Mutating a nanobody against a Streptosporangiaceae anti-sigma factor antagonist

The target was an anti-sigma factor antagonist from Streptosporangiaceae, possibly a single domain of it: MRHQHLPGLSLIALAGEIDRTTSAQLADYVARVRRAGDHVVFDLTELRFLDSSGLRVLLMCAQACAAEGVQVHLAGARAAPARLLTTTGLGGHLPVHAEVEQAITAAVTQGG

The starting nanobody, numbered sequentially along its chain, was: EVQLVESGGGLVQAGGSLRLSCVASGIDVDIHDLAWYRQPPGNERDWVATIWLDSIKYADSVKGRFTVSRDNAKNTLYLQMNSLEPEDTATYYCWDKDNKIWGQGTLVTVSS

Modelled complex:
Amino acid sequence: MRHQHLPGLSLIALAGEIDRTTSAQLADYVARVRRAGDHVVFDLTELRFLDSSGLRVLLMCAQACAAEGVQVHLAGARAAPARLLTTTGLGGHLPVHAEVEQAITAAVTQGG
Amino acid sequence: EVQLVESGGGLVQAGGSLRLSCVASGIDVDIHDLAWYRQPPGNERDWVATIWLDSIKYADSVKGRFTVSRDNAKNTLYLQMNSLEPEDTATYYCWDKDNKIWGQGTLVTVSS
Repeated sequence: MRHQHLPGLSLIALAGEIDRTTSAQLADYVARVRRAGDHVVFDLTELRFLDSSGLRVLLMCAQACAAEGVQVHLAGARAAPARLLTTTGLGGHLPVHAEVEQAITAAVTQGG
Repeated sequence: EVQLVESGGGLVQAGGSLRLSCVASGIDVDIHDLAWYRQPPGNERDWVATIWLDSIKYADSVKGRFTVSRDNAKNTLYLQMNSLEPEDTATYYCWDKDNKIWGQGTLVTVSS
């Protein structure tokens, strides 16, 4: 997991597999690196696996961001993660973008 | 395919208790935005409670008497109803707001 801070935005890159055995590490990482009041972009380009445990962490982040008037964006999902995101009906909570640049642009133009 | 199946309804005396179940398939109760509604005879469906992640909210008419919970292993949402009143007589429905799916309902009758 890697992160980068931009003006008003925290970019968090995920890789490998996020499941029940790794989701607590993700939650701890997000809590440490996220700045309050930032939009968050999760870069899923290198993510090979995502299940409901991982989704719960992303949704908890979205809930915290919504309370702060900012949004979470997901970007670059492929294969199994992309199919999960399409079929879960959670797009109202987790806006999904094809490319990381699109998600960054969306977050920046929303005042982030 | 998302499916919600309610059970646990029946006849109970005023002051009694009853626990309703909503068994879900095609979604995970731990991550989806779920609710209980009820429809009194001859009336519209009324909101009872919502559960999403760690956030639980109740209609004023049921606060302190009804408790929502879930069992992730059984993928089941519960409604514990205590101190039941004749005005609680209704068909109770489980609602998935994310996918806009209703269950079939379970009838609760509270006799005086």

All structures and effects on binding described here came from computation, not experiment.

The first variant changed the binder's D to S at position 28, D to E at 30 and W to S at 52. In CDR1, D28 had hydrogen-bonded to target S52 and D30 had formed a salt bridge with target R56, while W52 in CDR2 lay against target L59, Q63 and H93. Given these mutations, the binder was predicted to bind far worse than the starting design, our baseline. No reliable pose emerged; losing the broad tryptophan ring was a plausible cause.

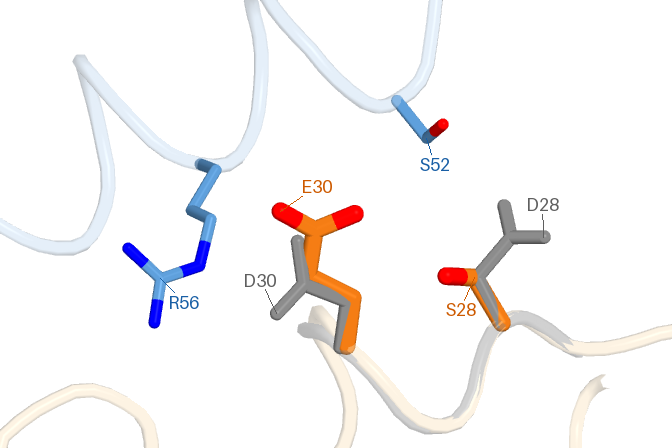
D to S at 28 and D to E at 30, laid onto the baseline pose by target S52 and R56, with old side chains gray, new ones orange and target residues blue. Here and below, any dashes link polar atoms that lie close in one sampled model; the text counts only contacts that most of the models share.

Next came I to A at position 31, D to S at 54 and S to T at 55. I31 had packed against target L55, R56 and L59, D54 had paired with R56, and S55 had grazed Q63. This variant was expected to lose much of its affinity and could not be placed confidently. Alanine probably left the target's leucines poorly covered.

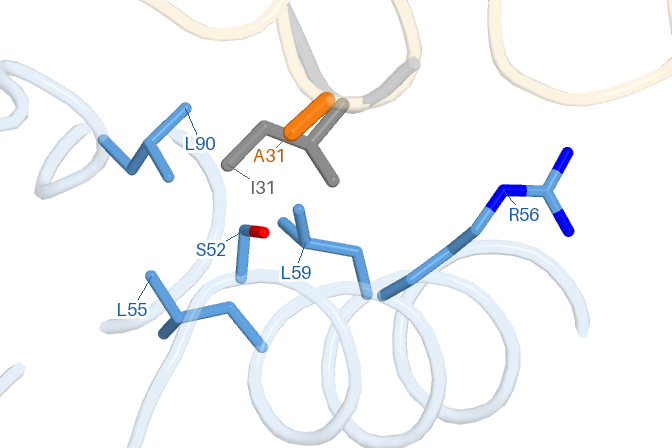
I to A at 31, laid onto the baseline pose by target S52, L55, R56, L59 and L90.

Another variant combined L to D at position 53, D to A at 54 and D to P at 98. L53 had rested on target L59, M60 and Q63, D54 had bridged to R56, and D98 in CDR3 had touched L90 and hydrogen-bonded to H93. The prediction was a much poorer binder, without a dependable pose. A carboxylate at 53 would be costly to bury against leucine and methionine.

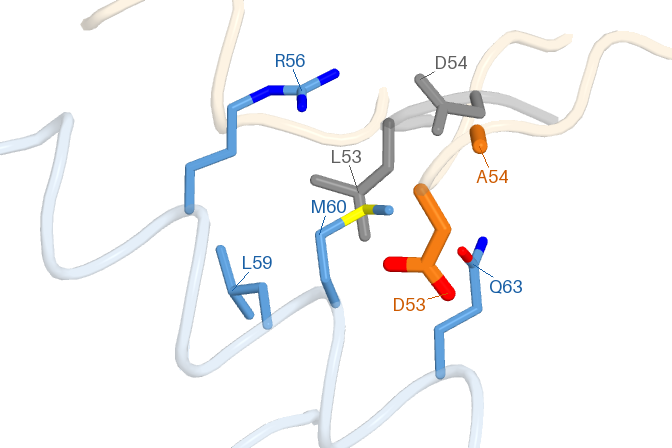
L to D at 53 and D to A at 54, laid onto the baseline pose by target R56, L59, M60 and Q63.

D to E at position 30 was then paired with D to N at 98, altering the partners of target R56 and H93. Under these mutations, computed affinity moved downward and the pose became uncertain. Both were conservative, but extra length at 30 or lost charge at 98 may have upset the polar contacts.

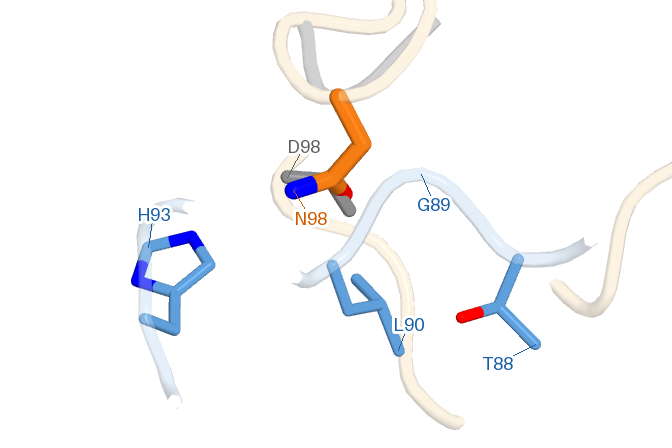
D to N at 98, with target T88, G89, L90 and H93.

The following variant made D to E at position 28, D to G at 30 and D to P at 33. These aspartates had, respectively, bonded to target S52, paired with R56 and brushed H93. With these changes, the modelled grip was weaker, and no trustworthy pose was found. Glycine loosens a backbone and proline constrains it, so CDR1 may have changed shape.

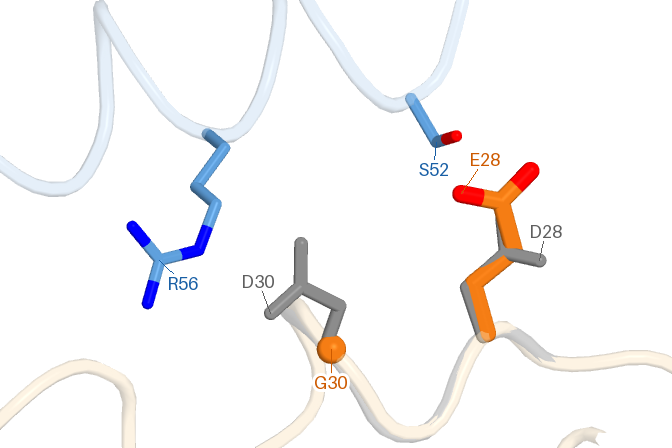
D to E at 28 and D to G at 30, laid onto the baseline pose by target S52 and R56.

H to R at position 32 came with D to E at 98. Both original residues had packed on target L90, and D98 had also bonded to H93. The pair was predicted to impair binding and left the pose unresolved. Longer charged side chains may have fitted poorly beside the leucine.

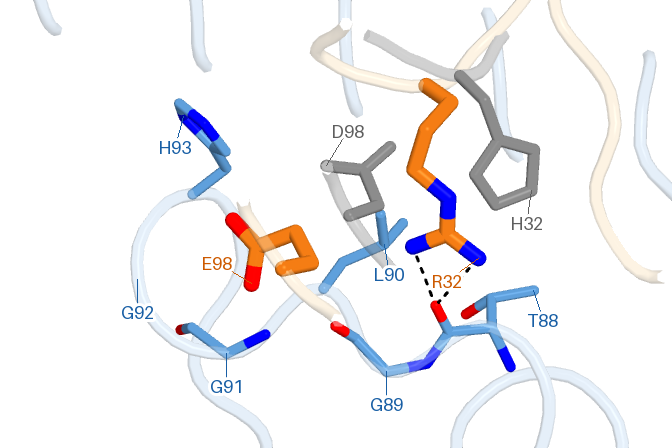
D to E at 98 and H to R at 32, with target T88 through H93.

W to S at position 52 returned alongside N to S at 99. W52 had covered target L59, Q63 and H93, whereas N99 had only skimmed T88 and G89. Given both serines, the binder was expected to bind far worse, with no convincing pose. This second large drop on replacing W52 suggested that its ring was an anchor.

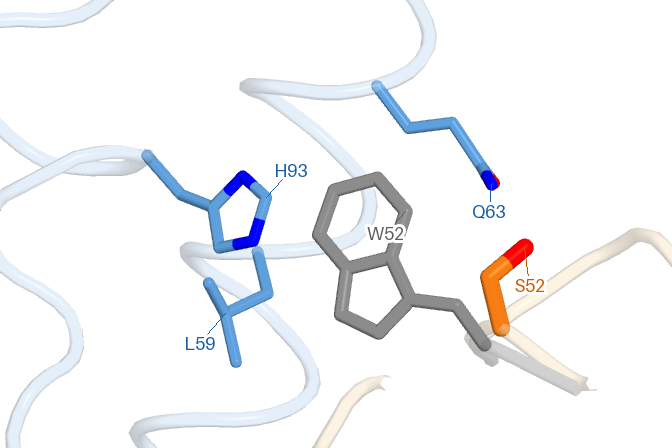
W to S at 52, laid onto the baseline pose by target L59, Q63 and H93.

Within CDR1, a variant made D to L at position 30, I to V at 31 and H to Q at 32. D30 had engaged target R56, I31 had lain on L55, R56 and L59, and H32 had touched L90. It was predicted to gain affinity and became the baseline. L30 gave up the salt bridge but kept a backbone hydrogen bond to R56, packing on that residue and S52. V31 kept the isoleucine's contacts and added S52, and Q32 hydrogen-bonded to the backbone of T88. Binder D33 also settled against H93, while D98 left L90. Closer packing and the new bond probably outweighed the lost charge pair, though no single mutation could be credited.

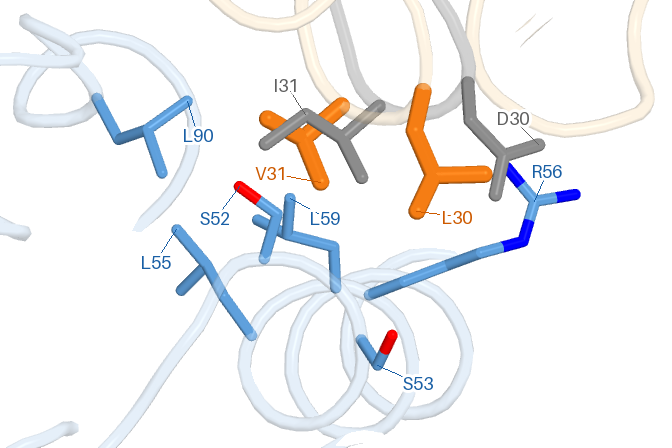
I to V at 31 and D to L at 30, with target S52, S53, L55, R56, L59 and L90.

On that background came V to Q at position 31, S to L at 55 and D to Y at 98. V31 had nestled among target S52, L55, R56 and L59, S55 had grazed Q63, and D98 had bonded to H93. This was computed to be a far weaker binder, with no settled pose. A longer, polar glutamine probably suited the valine's greasy niche badly.

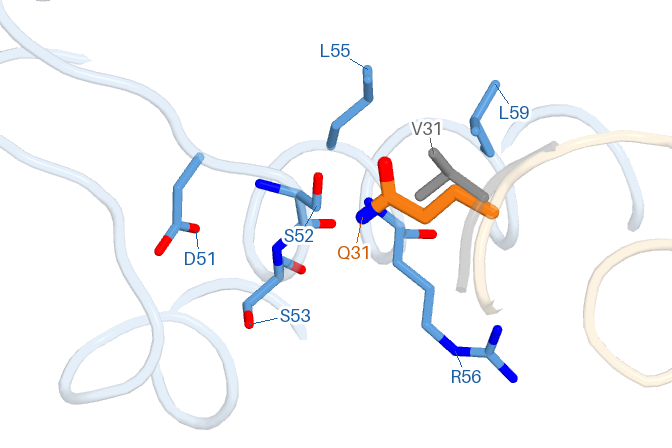
V to Q at 31, laid onto the baseline pose by target D51, S52, S53, L55, R56 and L59.

D to A at position 28, S to D at 55 and D to L at 98 followed. D28 and D98 had hydrogen-bonded to target S52 and H93, with S55 just reaching Q63. Under these mutations, predicted affinity fell. A28 scarcely met S52, D55 remained marginal, and L98 packed on G89 and H93. That packing apparently did not compensate for the lost hydrogen bonds.

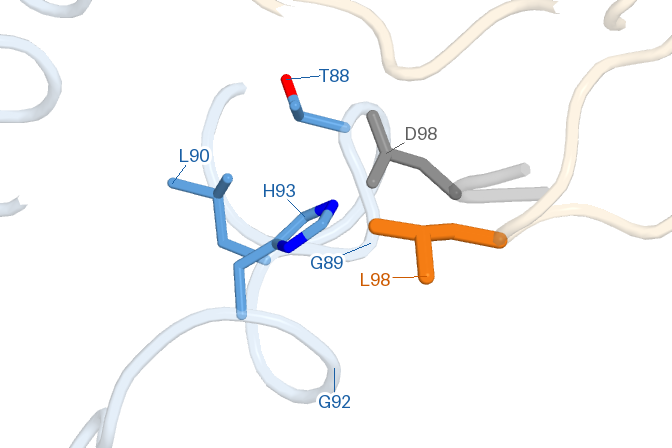
D to L at 98, with target T88, G89, L90, G92 and H93.

The next variant reverted L to D at position 30 and made V to L at 31. Both residues had packed on target S52 and R56, and V31 also on L55 and L59. With this pair, the binder was predicted to hold less well, and its placement was doubtful. Aspartate had been compatible with the starting pose, so I suspected that leucine fitted less neatly at 31 than beta-branched valine or isoleucine.

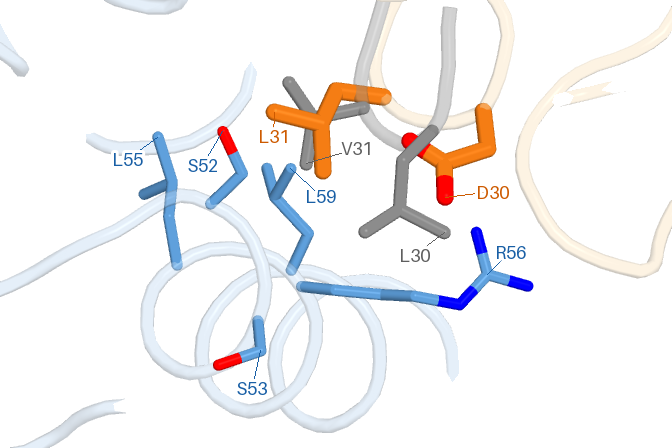
V to L at 31 and L to D at 30, with target S52, S53, L55, R56 and L59.

L to F at position 30 was combined with L to A at 53 and N to G at 99. L30 had lain on target S52 and R56, L53 on L59, M60 and Q63, and N99 at the edge of T87 through G89. The mutations were expected to impair binding severely and gave no reliable pose. Alanine likely left the hydrophobic patch under position 53 uncovered.

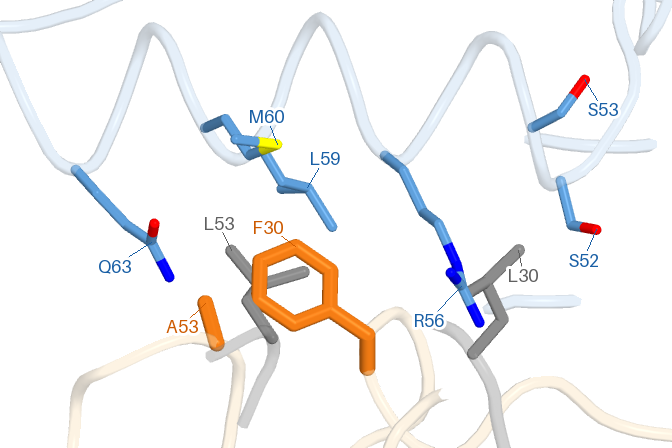
L to F at 30 and L to A at 53, with target S52, S53, R56, L59, M60 and Q63.

Then came L to Y at position 53, D to A at 54 and D to G at 98. L53 had covered target L59, M60 and Q63, D54 had paired with R56, and D98 had bonded to H93. Given these mutations, the binder was predicted to bind better, and they were carried forward. Y53 covered the same patch, A54 and G98 made only glancing contacts, and the pose shifted. Binder D28 now formed a salt bridge with target R56, Q32 bonded to the backbone of T87, and D33 made a backbone-to-backbone bond with T88. L30 and V31 left S52, and L30 lost its bond to R56. The gain may have come from this reseating as much as from the aromatic ring.

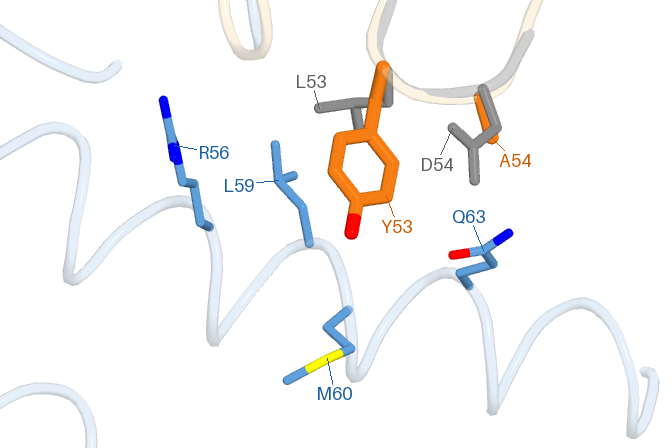
L to Y at 53 and D to A at 54, with the old binder laid onto the new pose by target R56, L59, M60 and Q63.

From the new baseline, a variant made D to N at position 28, D to S at 33 and Y to Q at 53. D28 had held target S52 and R56, D33 had bonded to T88 and H93, and Y53 had covered L59, M60 and Q63. It was expected to lose affinity sharply and lacked a credible pose. Removing both the salt bridge and the ring probably weakened separate parts of the interface.

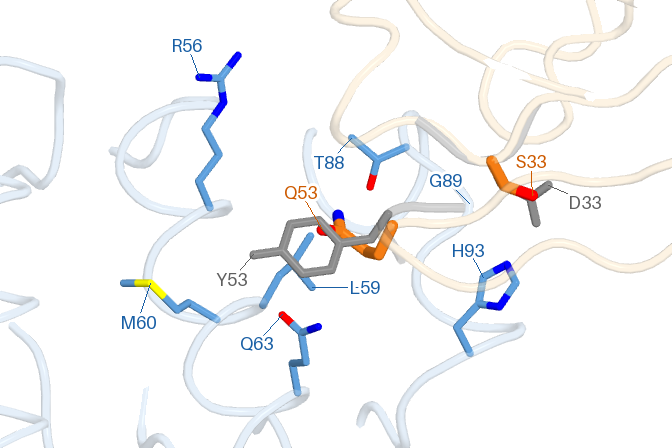
Y to Q at 53 and D to S at 33, laid onto the baseline pose by target R56, L59, M60, Q63, T88, G89 and H93.

Y to A at position 53 came with G to N at 98 and N to Q at 99. Y53 had packed on target L59, M60 and Q63, while G98 and N99 had only brushed the stretch around T87. The computation indicated a far poorer binder of uncertain placement. Again, alanine seemed too small for the patch.

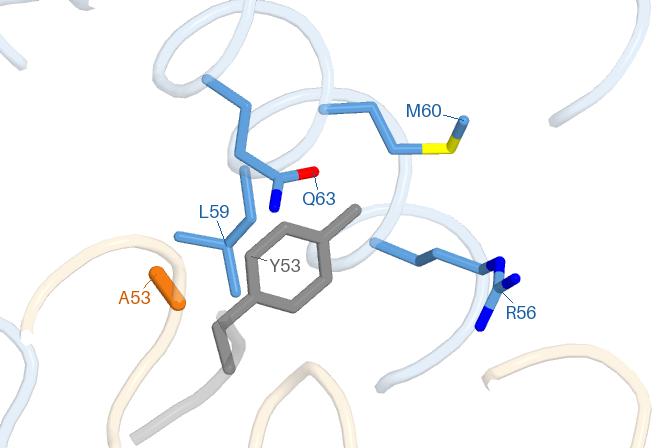
Y to A at 53, with target R56, L59, M60 and Q63.

Another variant made D to H at position 28, Q to L at 32 and Y to F at 53. D28 had engaged target S52 and R56, Q32 the backbone of T87, and Y53 the patch around M60. Under these mutations, modelled affinity dropped steeply, leaving no dependable pose. Phenylalanine preserved the ring, so the lost polar contacts in CDR1 were the likelier cause.

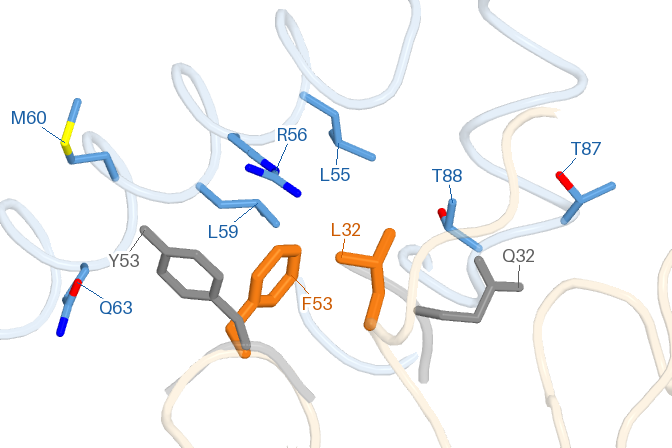
Y to F at 53 and Q to L at 32, laid onto the baseline pose by target L55, R56, L59, M60, Q63, T87 and T88.

L to T at position 30, Y to H at 53 and G to T at 98 were tried together. L30 had leaned on target R56, Y53 on L59, M60 and Q63, and G98 had skirted T86 through G89. With these changes, the predicted grip was much weaker and the pose unclear. Threonine at 30 and histidine at 53 probably offered too little nonpolar surface.

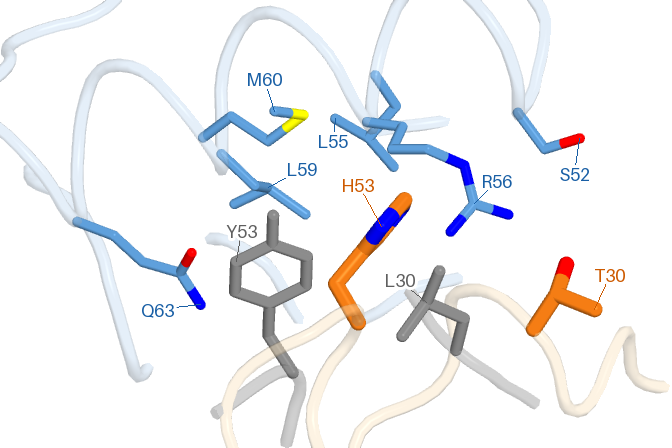
Y to H at 53 and L to T at 30, with target S52, L55, R56, L59, M60 and Q63.

Y to F at position 53 was next paired with A to F at 54. Y53 had lain on target L59, M60 and Q63, and A54 had hardly reached Q63. The pair was predicted to improve binding and became the baseline. F53 stayed on L59 and M60, while F54 packed on A62 and Q63. The tyrosine hydroxyl appeared dispensable, and the added ring probably extended coverage along the target helix.

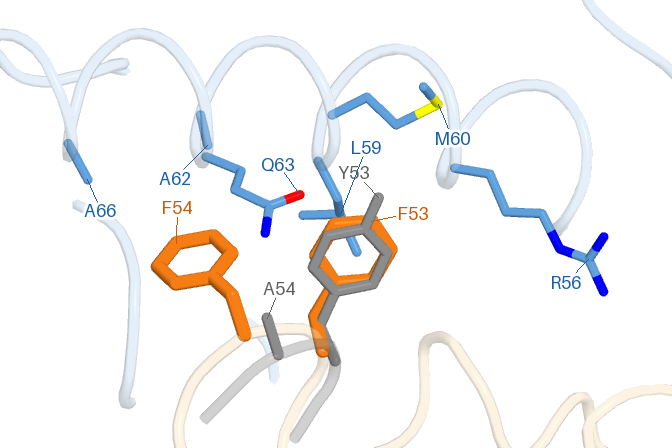
Y to F at 53 and A to F at 54, with target R56, L59, M60, A62, Q63 and A66.

A further variant made Q to S at position 32 and G to Y at 98. Q32 had bonded to the backbone of target T87 and packed on T88, and G98 had lightly touched T86 through G89. Given these mutations, the binder was expected to bind far worse, and no reliable pose emerged. Serine may have been too short to reach T87, or tyrosine too bulky at 98.

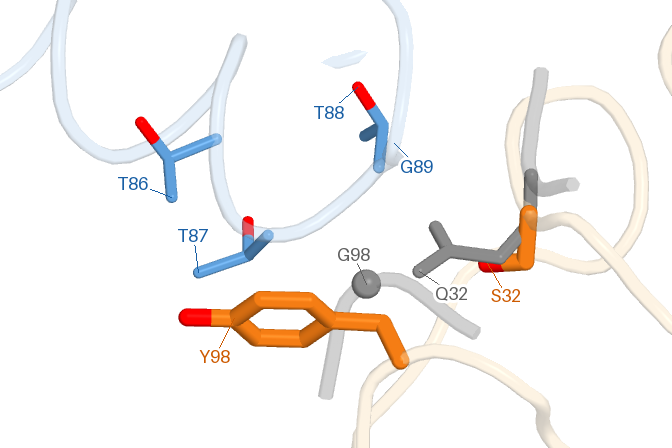
G to Y at 98 and Q to S at 32, with target T86, T87, T88 and G89.

The best design overall carried L30, V31, Q32, F53, F54 and G98. It had a confidently modelled interface and was predicted to bind far better than the start: EVQLVESGGGLVQAGGSLRLSCVASGIDVLVQDLAWYRQPPGNERDWVATIWFFSIKYADSVKGRFTVSRDNAKNTLYLQMNSLEPEDTATYYCWDKGNKIWGQGTLVTVSS

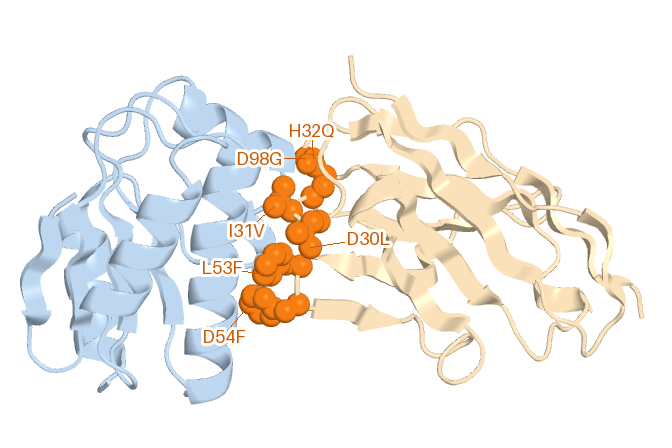
The whole final complex, with the target pale blue, the binder pale orange and side chains that differ from the start as orange spheres.

Since mutations always came in groups, the preferences at individual positions remained inferences. The predictions favored nonpolar coverage of the target helix running from S52 to Q63: leucine at binder position 30 against R56, a compact beta-branched residue at 31 against L55 and L59, tryptophan at 52 between L59 and H93, and aromatic rings at 53 and 54 over L59, M60, A62 and Q63. Around that core they favored aspartate at 28 for target S52 and R56, glutamine at 32 for the backbone of T87, and aspartate at 33 for T88 and H93, with glycine at 98 leaving room for the shifted pose. They disfavored small or strongly polar replacements at 31, 52 and 53, bulk at 98, and giving up the polar contacts at 28, 32 and 33.